# Minibinder variants against a Knr4/Smi1-like protein

The target was the Knr4/Smi1-like domain-containing protein from Hahella chejuensis.

Target sequence: MAALRVMEKIDRLAQQYDAQRHVHLNSAPPPTPESVAKIEEHFGCALPKSHIRFCEKSAHYGDWLASIGPDFESPNHIININRLWREEVEENERIPPNLLIINVGYDEDLDCIDMETFDEATGEYLITYWAYDVPPEESDLSGSFFDYMAKQVRGW

Starting binder: KSRREVKKLMFEQNMEQLEKELKEASEEEREAVEEMIEEMEKVAEDGKLTKEEMIKKAQDILSENRNKISPKVRDLLGGIFKYMISAAVAKRKQ

In silico complex, binder last:
């Protein structure tokens, strides 16, 4: 019963996010089955189902989240952002290989999926952040994409 | 590169793509973009504005010029303005 309601909660959260985000700078196109498949093939992991659903339902998700749409040429696309942080940083500042950056907001810290934490039953991952000065273990931010995104909508 | 240098690289990539888009743009669009960036530089350098106030002013700049710029140029400018705000906020924490 509660698990069957997760997508309804995501849809409501997307509506709340869009209403709250009337002041936004970026948009991103909605994901398509093709864009999601290419992203998942590129990284070798599934995106959280809640993440995909949120981006399908929010008109303004690109103001906070990296694009997961068909705009592969965009500097703000998830593939391009992760390439920069995996390939352009010095050895001691490189993102750990299990972390996948999902946001492009105004923060200096980067919020990430921990790809080693996939739960096949829910399709969710732990969401953490990566900061140069903070050990990765210390930064377990959220047990799911929903919990992570609810914090952003509420202003946490 | 350091973390801040990678954020600067993201900004530079938006600028490079913007320059490509502006090569084929009308003179009106190029002038509008130049003025928008100059206005946003003043917003970021003000020192007295909160992050939220800088975001609002950036939105106003984009909205006021939406009929002079293409949607792709608007989105690239949005990314550029986000970086400018992020850098201004980070500078204050120094």
């Amino acid at each position: 019963m509660a698990a069957l309601r997760v997508m309804e909660k995501i849809d409501r959260l997307a509506q709340q996010y869009d209403a709250q985000r009337h002041v936004h700078l970026n948009s991103a196109p909605p994901p398509t089955p093709e864009s999601v498949a290419k992203i998942e093939e590129h990284f070798g992991c599934a995106l959280p189902k809640s993440h995909i659903r949120f981006c399908e339902k929010s008109a303004h998700y690109g103001d906070w989240l990296a694009s997961i749409g068909p705009d592969f040429e965009s500097p703000n696309h998830i593939i391009n952002i992760n390439r920069l942080w995996r390939e352009e940083v010095e050895e001691n500042e490189r993102i750990p290989p299990n972390l996948l950056i999902i946001n492009v907001g105004y923060d200096e810290d980067l919020d990430c999926i921990d790809m080693e934490t996939f739960d096949e039953a829910t399709g969710e991952y732990l969401i953490t952040y990566w900061a140069y000065d903070v050990p990765p273990e210390e930064s377990d931010l959220s047990g799911s994409f929903f919990d992570y995104m609810a914090k952003q909508v509420r202003g946490w | 590169k350091s973390r801040r240098e990678v954020k600067k690289l993201m900004f530079e990539q938006n600028m490079e793509q913007l320059e490509k888009e502006l090569k084929e743009a009308s003179e009106e669009e190029r002038e509008a973009v130049e003025e928008m960036i100059e206005e946003m530089e003043k917003v970021a350098e003000d020192g007295k504005l909160t992050k939220e106030e800088m975001i609002k002013k950036a939105q106003d700049i984009l909205s006021e010029n939406r009929n002079k710029i293409s949607p792709k140029v608007r989105d690239l400018l949005g990314g550029i303005f986000k970086y400018m705000i992020s850098a201004a906020v980070a500078k204050r924490k120094q």

Every structure and outcome here was computed, so take them as plausible predictions that no experiment has checked.

## 1. D75E and A90Q

We began with two mutations in the binder's helix 4, D75E and A90Q, and predicted binding improved. The longer acid at 75 traded a backbone hydrogen bond to target N26 for a hydrogen bond to target S74, although it lay near the like charge of target D71. Q90 rested against target E108, as alanine had. We could not credit either alone, but the pair became the reference, our best design so far.

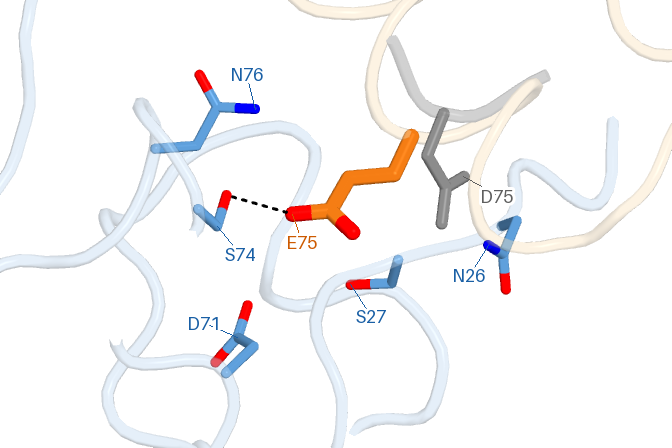
D75E beside target N26, S27, D71, S74 and N76, with the old side chain gray, the new one orange and the target blue. Dashes in these pictures mark polar contacts in a single prediction; some don't hold up in repeat predictions, and the text doesn't count them.

## 2. S63V and P71Y

The variant with S63V in helix 3 and P71Y in helix 4 was expected to bind far more weakly than the reference. Valine kept serine's contact with target V23, and tyrosine added a hydrogen bond to target S27. Those contacts did not explain the drop; perhaps the binder's own shape suffered.

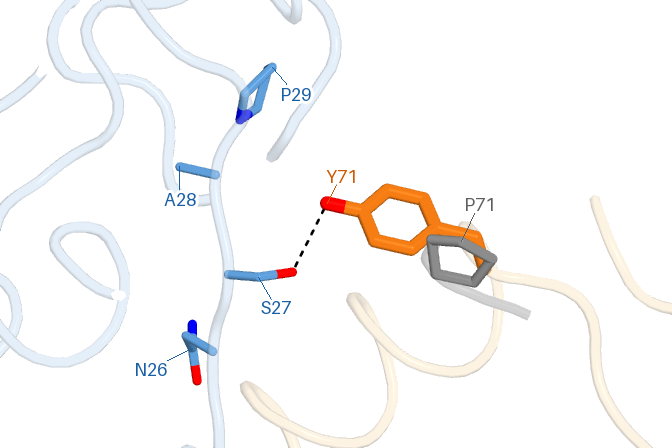
P71Y with target N26, S27, A28 and P29.

## 3. E38K, K51E and Q59K

For E38K in helix 2, with K51E and Q59K in helix 3, computed affinity was much lower. Position 38 stayed clear of the target, while K59 shifted from target L25 to H22 and V23. My main suspect was position 51: lysine had touched target Y106 and formed a salt bridge with D107, and glutamate did neither.

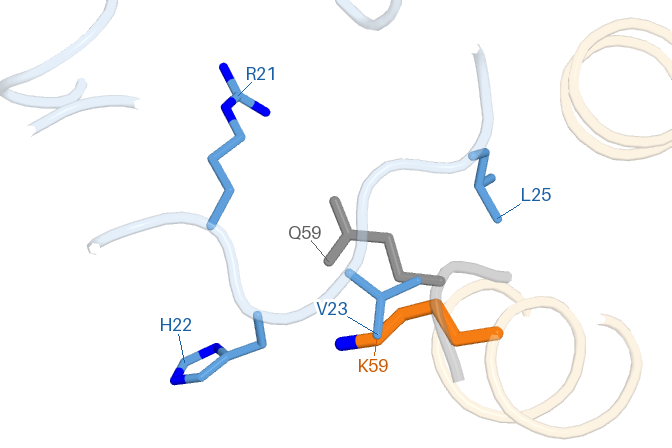
Q59K near target R21, H22, V23 and L25.

## 4. Q13I and R74W

With Q13I in helix 1 and R74W in helix 4, predicted binding deteriorated. Isoleucine still met target P75. Tryptophan left arginine's partner, target L25, for V23 and H24, hydrogen bonding to the H24 backbone. Elsewhere, binder N14 lost its hydrogen bond to target N76, so the new contacts may have come at a price.

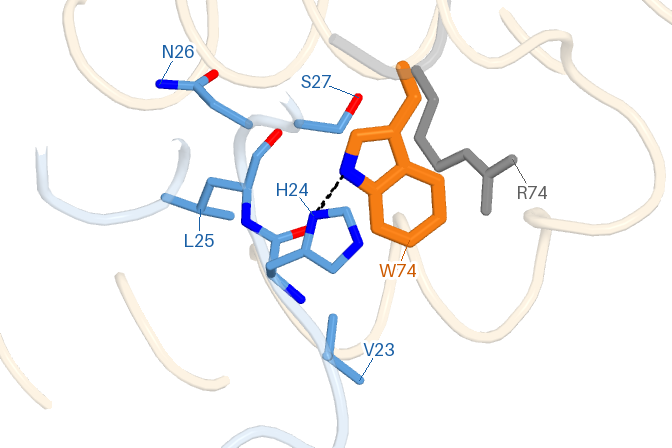
R74W alongside target V23, H24, L25, N26 and S27.

## 5. D60R and E75R

The variant combining D60R in helix 3 with E75R was expected to bind far more weakly, and the complex could not be modelled reliably. Binder D60 had made no lasting target contact, whereas E75 had bonded to target S74. You might have thought arginine would suit the nearby target D71, but this pair gave that idea no support.

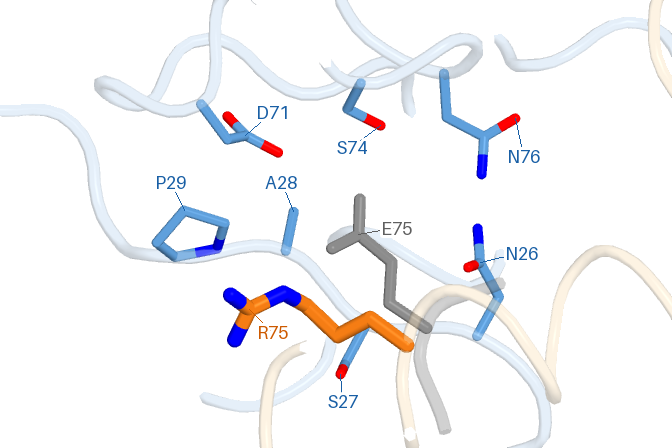
E75R with target N26, S27, D71, S74 and N76.

## 6. K7E and E75L

For K7E in helix 1 together with E75L, computed affinity was much lower, and the binder's placement was uncertain. Binder K7 had lain against target W85 and donated hydrogen bonds to the backbone of G105 and D107. Glutamate could not act as that donor, and leucine at 75 could not bond to target S74. Either might have been responsible.

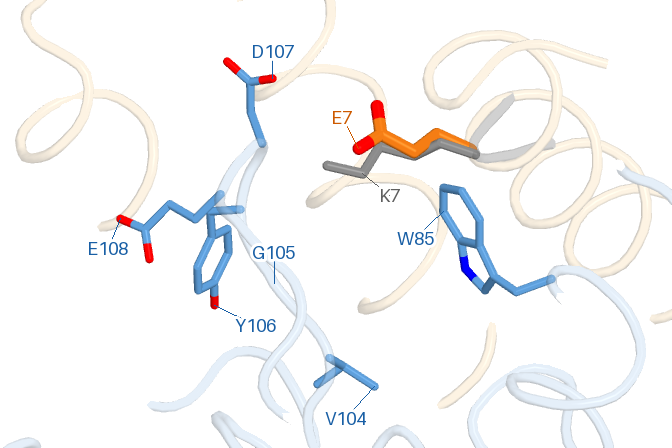
K7E near target W85, G105, D107 and E108.

## 7. L9K, Q13A and I55V

With L9K and Q13A in helix 1, and I55V in helix 3, predicted binding weakened. Leucine had covered target L84 and E88; lysine merely grazed E88. A13 retained target P75, and V55 added target V23 and L25 to its Y106 contact. Binder K1 also lost its bonds to target E88 and E90, which suggested that the start of the chain had loosened.

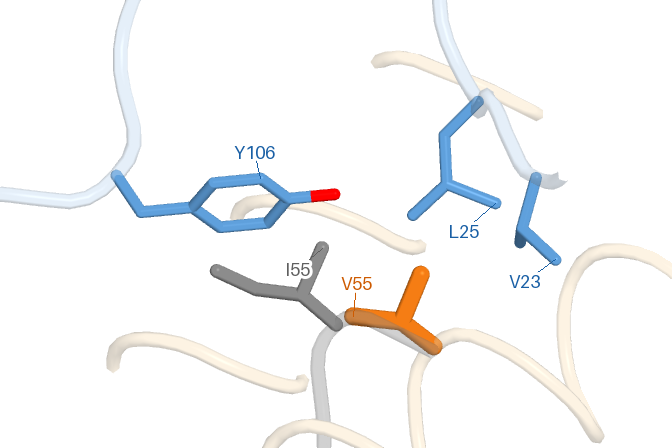
I55V beside target V23, L25 and Y106.

## 8. K51A and E75W

The K51A and E75W variant was expected to bind far more weakly than the reference, and no dependable arrangement emerged. Alanine removed the charge that had paired with target D107, while tryptophan put a bulky ring among the polar target residues around S74. Both were plausible causes.

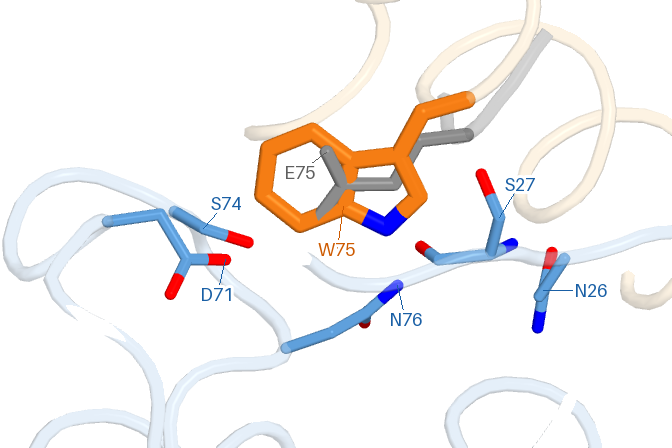
E75W with target N26, S27, D71, S74 and N76.

## 9. S2R and K7F

For S2R in the opening loop together with K7F, computed affinity was similar, so the reference stayed. Where serine had only brushed target E93, arginine made a salt bridge to it and a hydrogen bond to Y132. Phenylalanine gave up lysine's bonds to the target backbone but nestled against W85, V104 and E108. Gains and losses may have balanced.

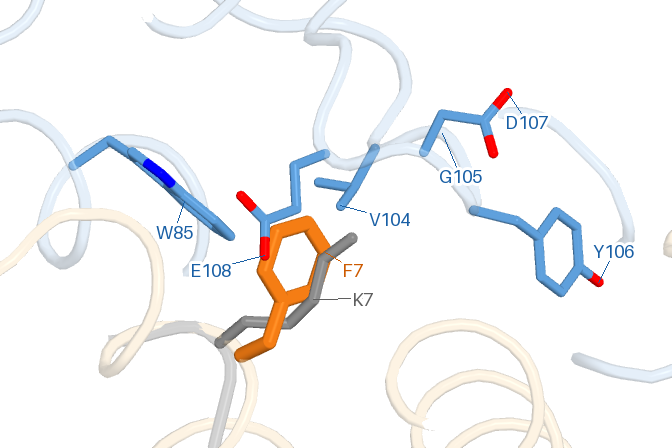
K7F among target W85, V104, G105, D107 and E108.

## 10. M10N and Q59K

With M10N in helix 1 and Q59K, predicted binding deteriorated. Methionine had reached target N76, I81, L84 and W85. Of those, asparagine kept only L84, while bonding to the backbone of target P75. K59 kept target L25 and bonded to the R21 backbone. A small polar group probably suited the greasy patch under position 10 poorly, though Q59K had now appeared in two setbacks.

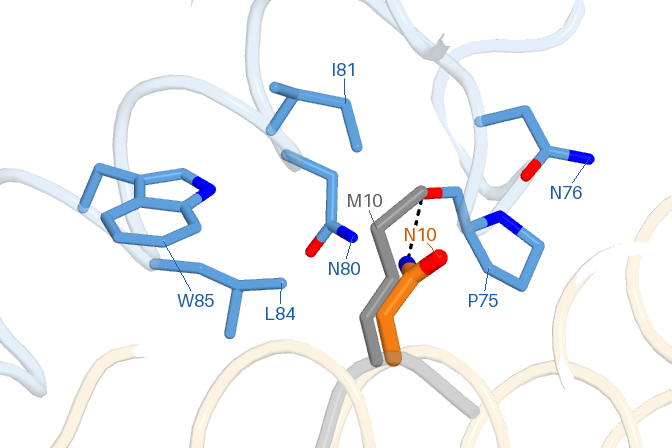
M10N against target P75, N76, I81, L84 and W85.

## 11. L9E and D60H

The L9E and D60H variant was expected to bind far more weakly, with no trustworthy model of the complex. Leucine's contacts with target L84 and E88 suggested why an acid might be unwelcome there. But both replacements of binder D60 had also accompanied large drops, so I could not dismiss that position.

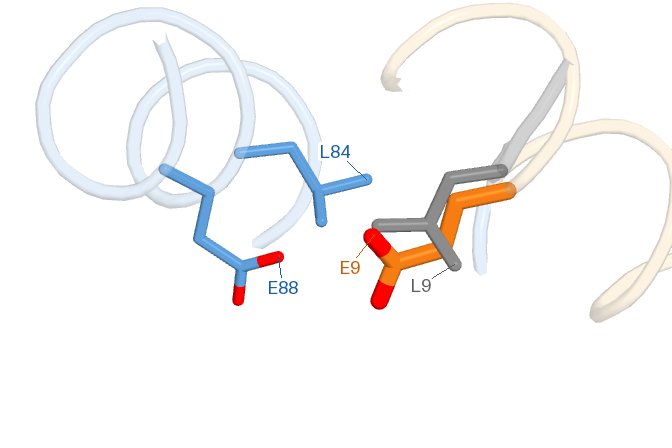
L9E next to target L84 and E88.

## 12. R4M and Q17M

For R4M and Q17M, both in helix 1, computed affinity was about the same, and we kept the reference. M4 lost arginine's salt bridge to target E108. M17 lost glutamine's hydrogen bond to the target E73 backbone but lay against E73 and P75. Apparently neither polar link was indispensable.

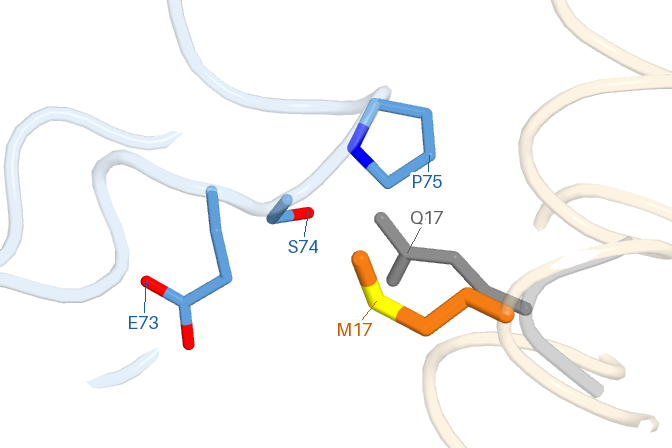
Q17M with target E73, S74 and P75.

## 13. I55A and E75D

With I55A and E75D, which restored the starting aspartate, predicted binding improved. A55 kept target Y106 and now touched W156, as did its binder neighbour K56. D75 kept the bond to target S74, touched S27 and added hydrogen bonds to target N76, despite the nearby D71. Alanine may have let helix 3 settle closer, although the acid's new bonds could equally have helped. This became the reference.

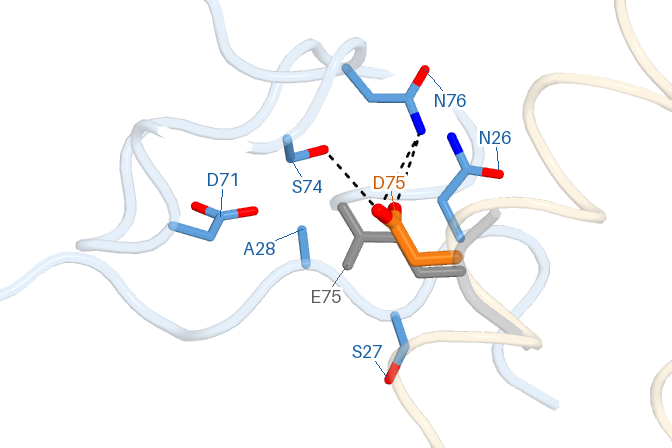
E75D beside target N26, S27, D71, S74 and N76.

## 14. M10L and N67K

The variant with M10L, plus N67K in helix 3, was expected to bind more strongly than the reference. Leucine kept target L84 and exchanged I81 and W85 for P75, while binder Q13 gained a hydrogen bond to target N80. Position 67 had no lasting contact before or after. Unlike asparagine, leucine preserved hydrophobic character at 10, which plausibly suited this patch. We carried both mutations forward.

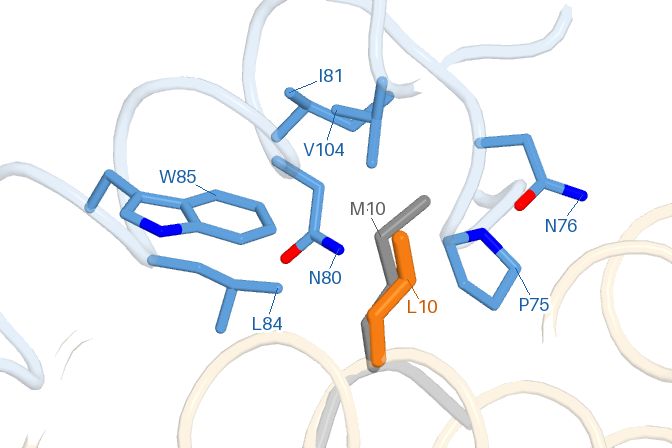
M10L with target P75, N80, I81, L84 and W85.

## 15. R4K and Q90E

For R4K and Q90E, computed affinity was similar, and the reference stood. Lysine did not maintain arginine's salt bridge to target E108. At 90, a marginal glutamine contact gave way to an acid close to that same E108. Both looked unfavourable, so this edge of the interface seemed forgiving.

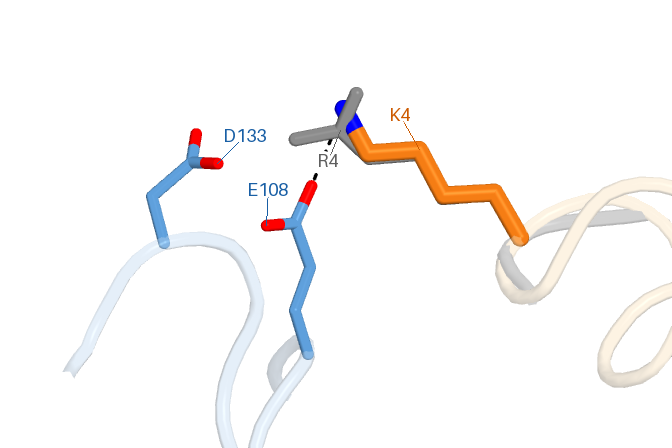
R4K near target E108 and D133.

## 16. S2L and S86Y

With S2L, and S86Y in helix 4, predicted binding weakened. Leucine made firmer contact with target E93. Tyrosine spread across target Y106, D107 and E108, but gave up serine's hydrogen bond to the Y106 backbone, and binder V6 lost touch with target E88. The extra bulk may have disturbed the fit.

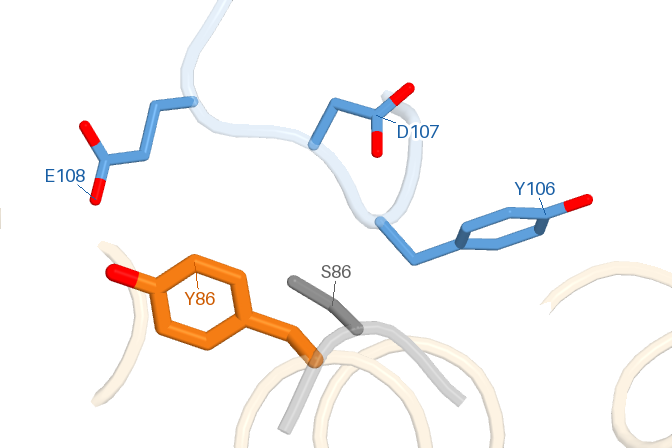
S86Y against target Y106, D107 and E108.

## 17. R3H, R66A and L76N

The variant with R3H in helix 1, R66A in helix 3 and L76N in helix 4 was expected to bind more strongly. Histidine kept arginine's contacts with target W85, E93 and Y132, left W130, and gained L110 and hydrogen bonds to E108. A66 newly touched target L25, while binder N76 mostly withdrew from target P75. A compact ring with polar nitrogens seemed to suit the aromatic and acidic site around position 3, though we never tested it alone. All three mutations entered the reference.

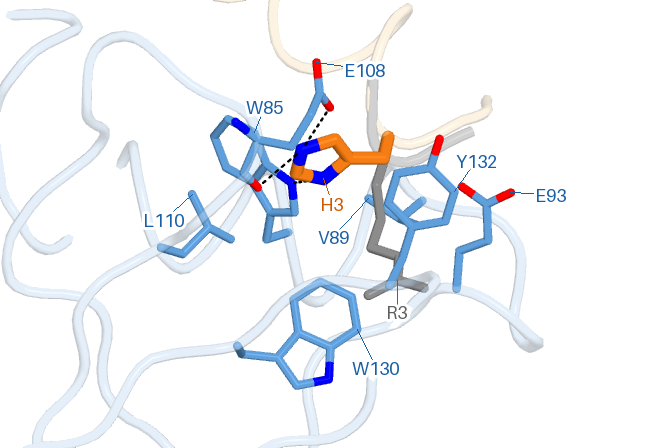
R3H among target W85, E93, E108, L110, W130 and Y132.

## 18. R4S and K82E

For R4S, with K82E in helix 4, computed affinity was lower. Serine lost the salt bridge to target E108. Glutamate stayed against target Y106 but lost lysine's hydrogen bond to the W64 backbone. Since earlier variants had shed the position 4 bridge without apparent cost, I suspected K82E, which also brought negative charge toward target D63.

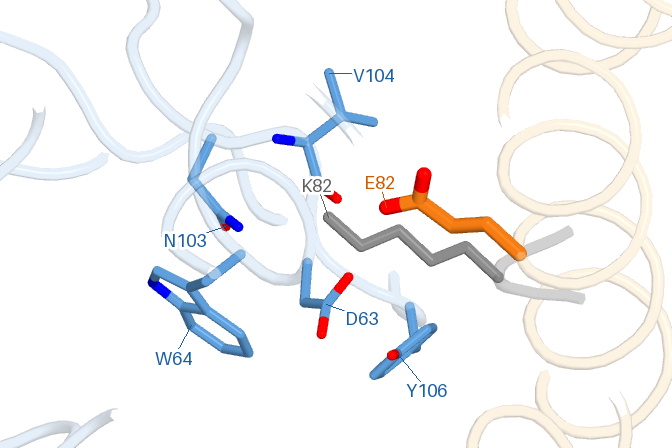
K82E with target D63, W64, N103, V104 and Y106.

## What the target asked of a binder

The best design overall was variant 17, carrying R3H, M10L, I55A, R66A, N67K, L76N and A90Q. It was predicted to bind far better than the start, through a confidently modelled interface.

Final binder: KSHREVKKLLFEQNMEQLEKELKEASEEEREAVEEMIEEMEKVAEDGKLTKEEMAKKAQDILSENAKKISPKVRDNLGGIFKYMISAAVQKRKQ

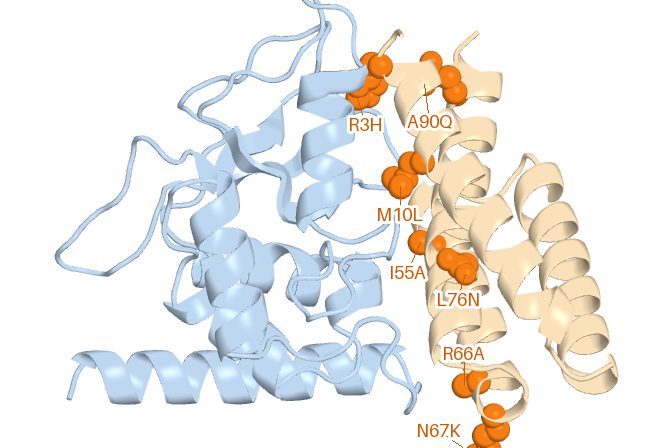
The final complex, with the target pale blue, the binder pale orange and side chains that differ from the start as orange spheres.

So what did the predictions favor? Mutations always came in groups, so these are inferences. Along helix 1, they favored hydrophobic V6, L9 and L10 over the target surface around P75, L84 and W85. Polar binder residues framed that patch: K1 held target E88 and E90, H3 met W85 and E108, and Q13 and N14 bonded to N80 and N76. Binder position 7 took lysine, or apparently phenylalanine, against target W85.

On helices 3 and 4, they favored a small side chain at 55 beside target Y106 and W156, with binder I85 also covering Y106. They favored lysines at 51 and 82, facing target D107 and the W64 backbone, and an acid at 75 for hydrogen bonding to target S74.

The predictions argued against charge at binder position 9, a small polar residue at 10, acids at 7, 51 or 82, and arginine or large hydrophobic groups at 75. They also counselled caution with lysine at 59, bulk at 74 or 86, and replacing D60. Added contacts alone often brought no predicted gain; the favored designs kept the hydrophobic patch covered and the polar partners around it well matched.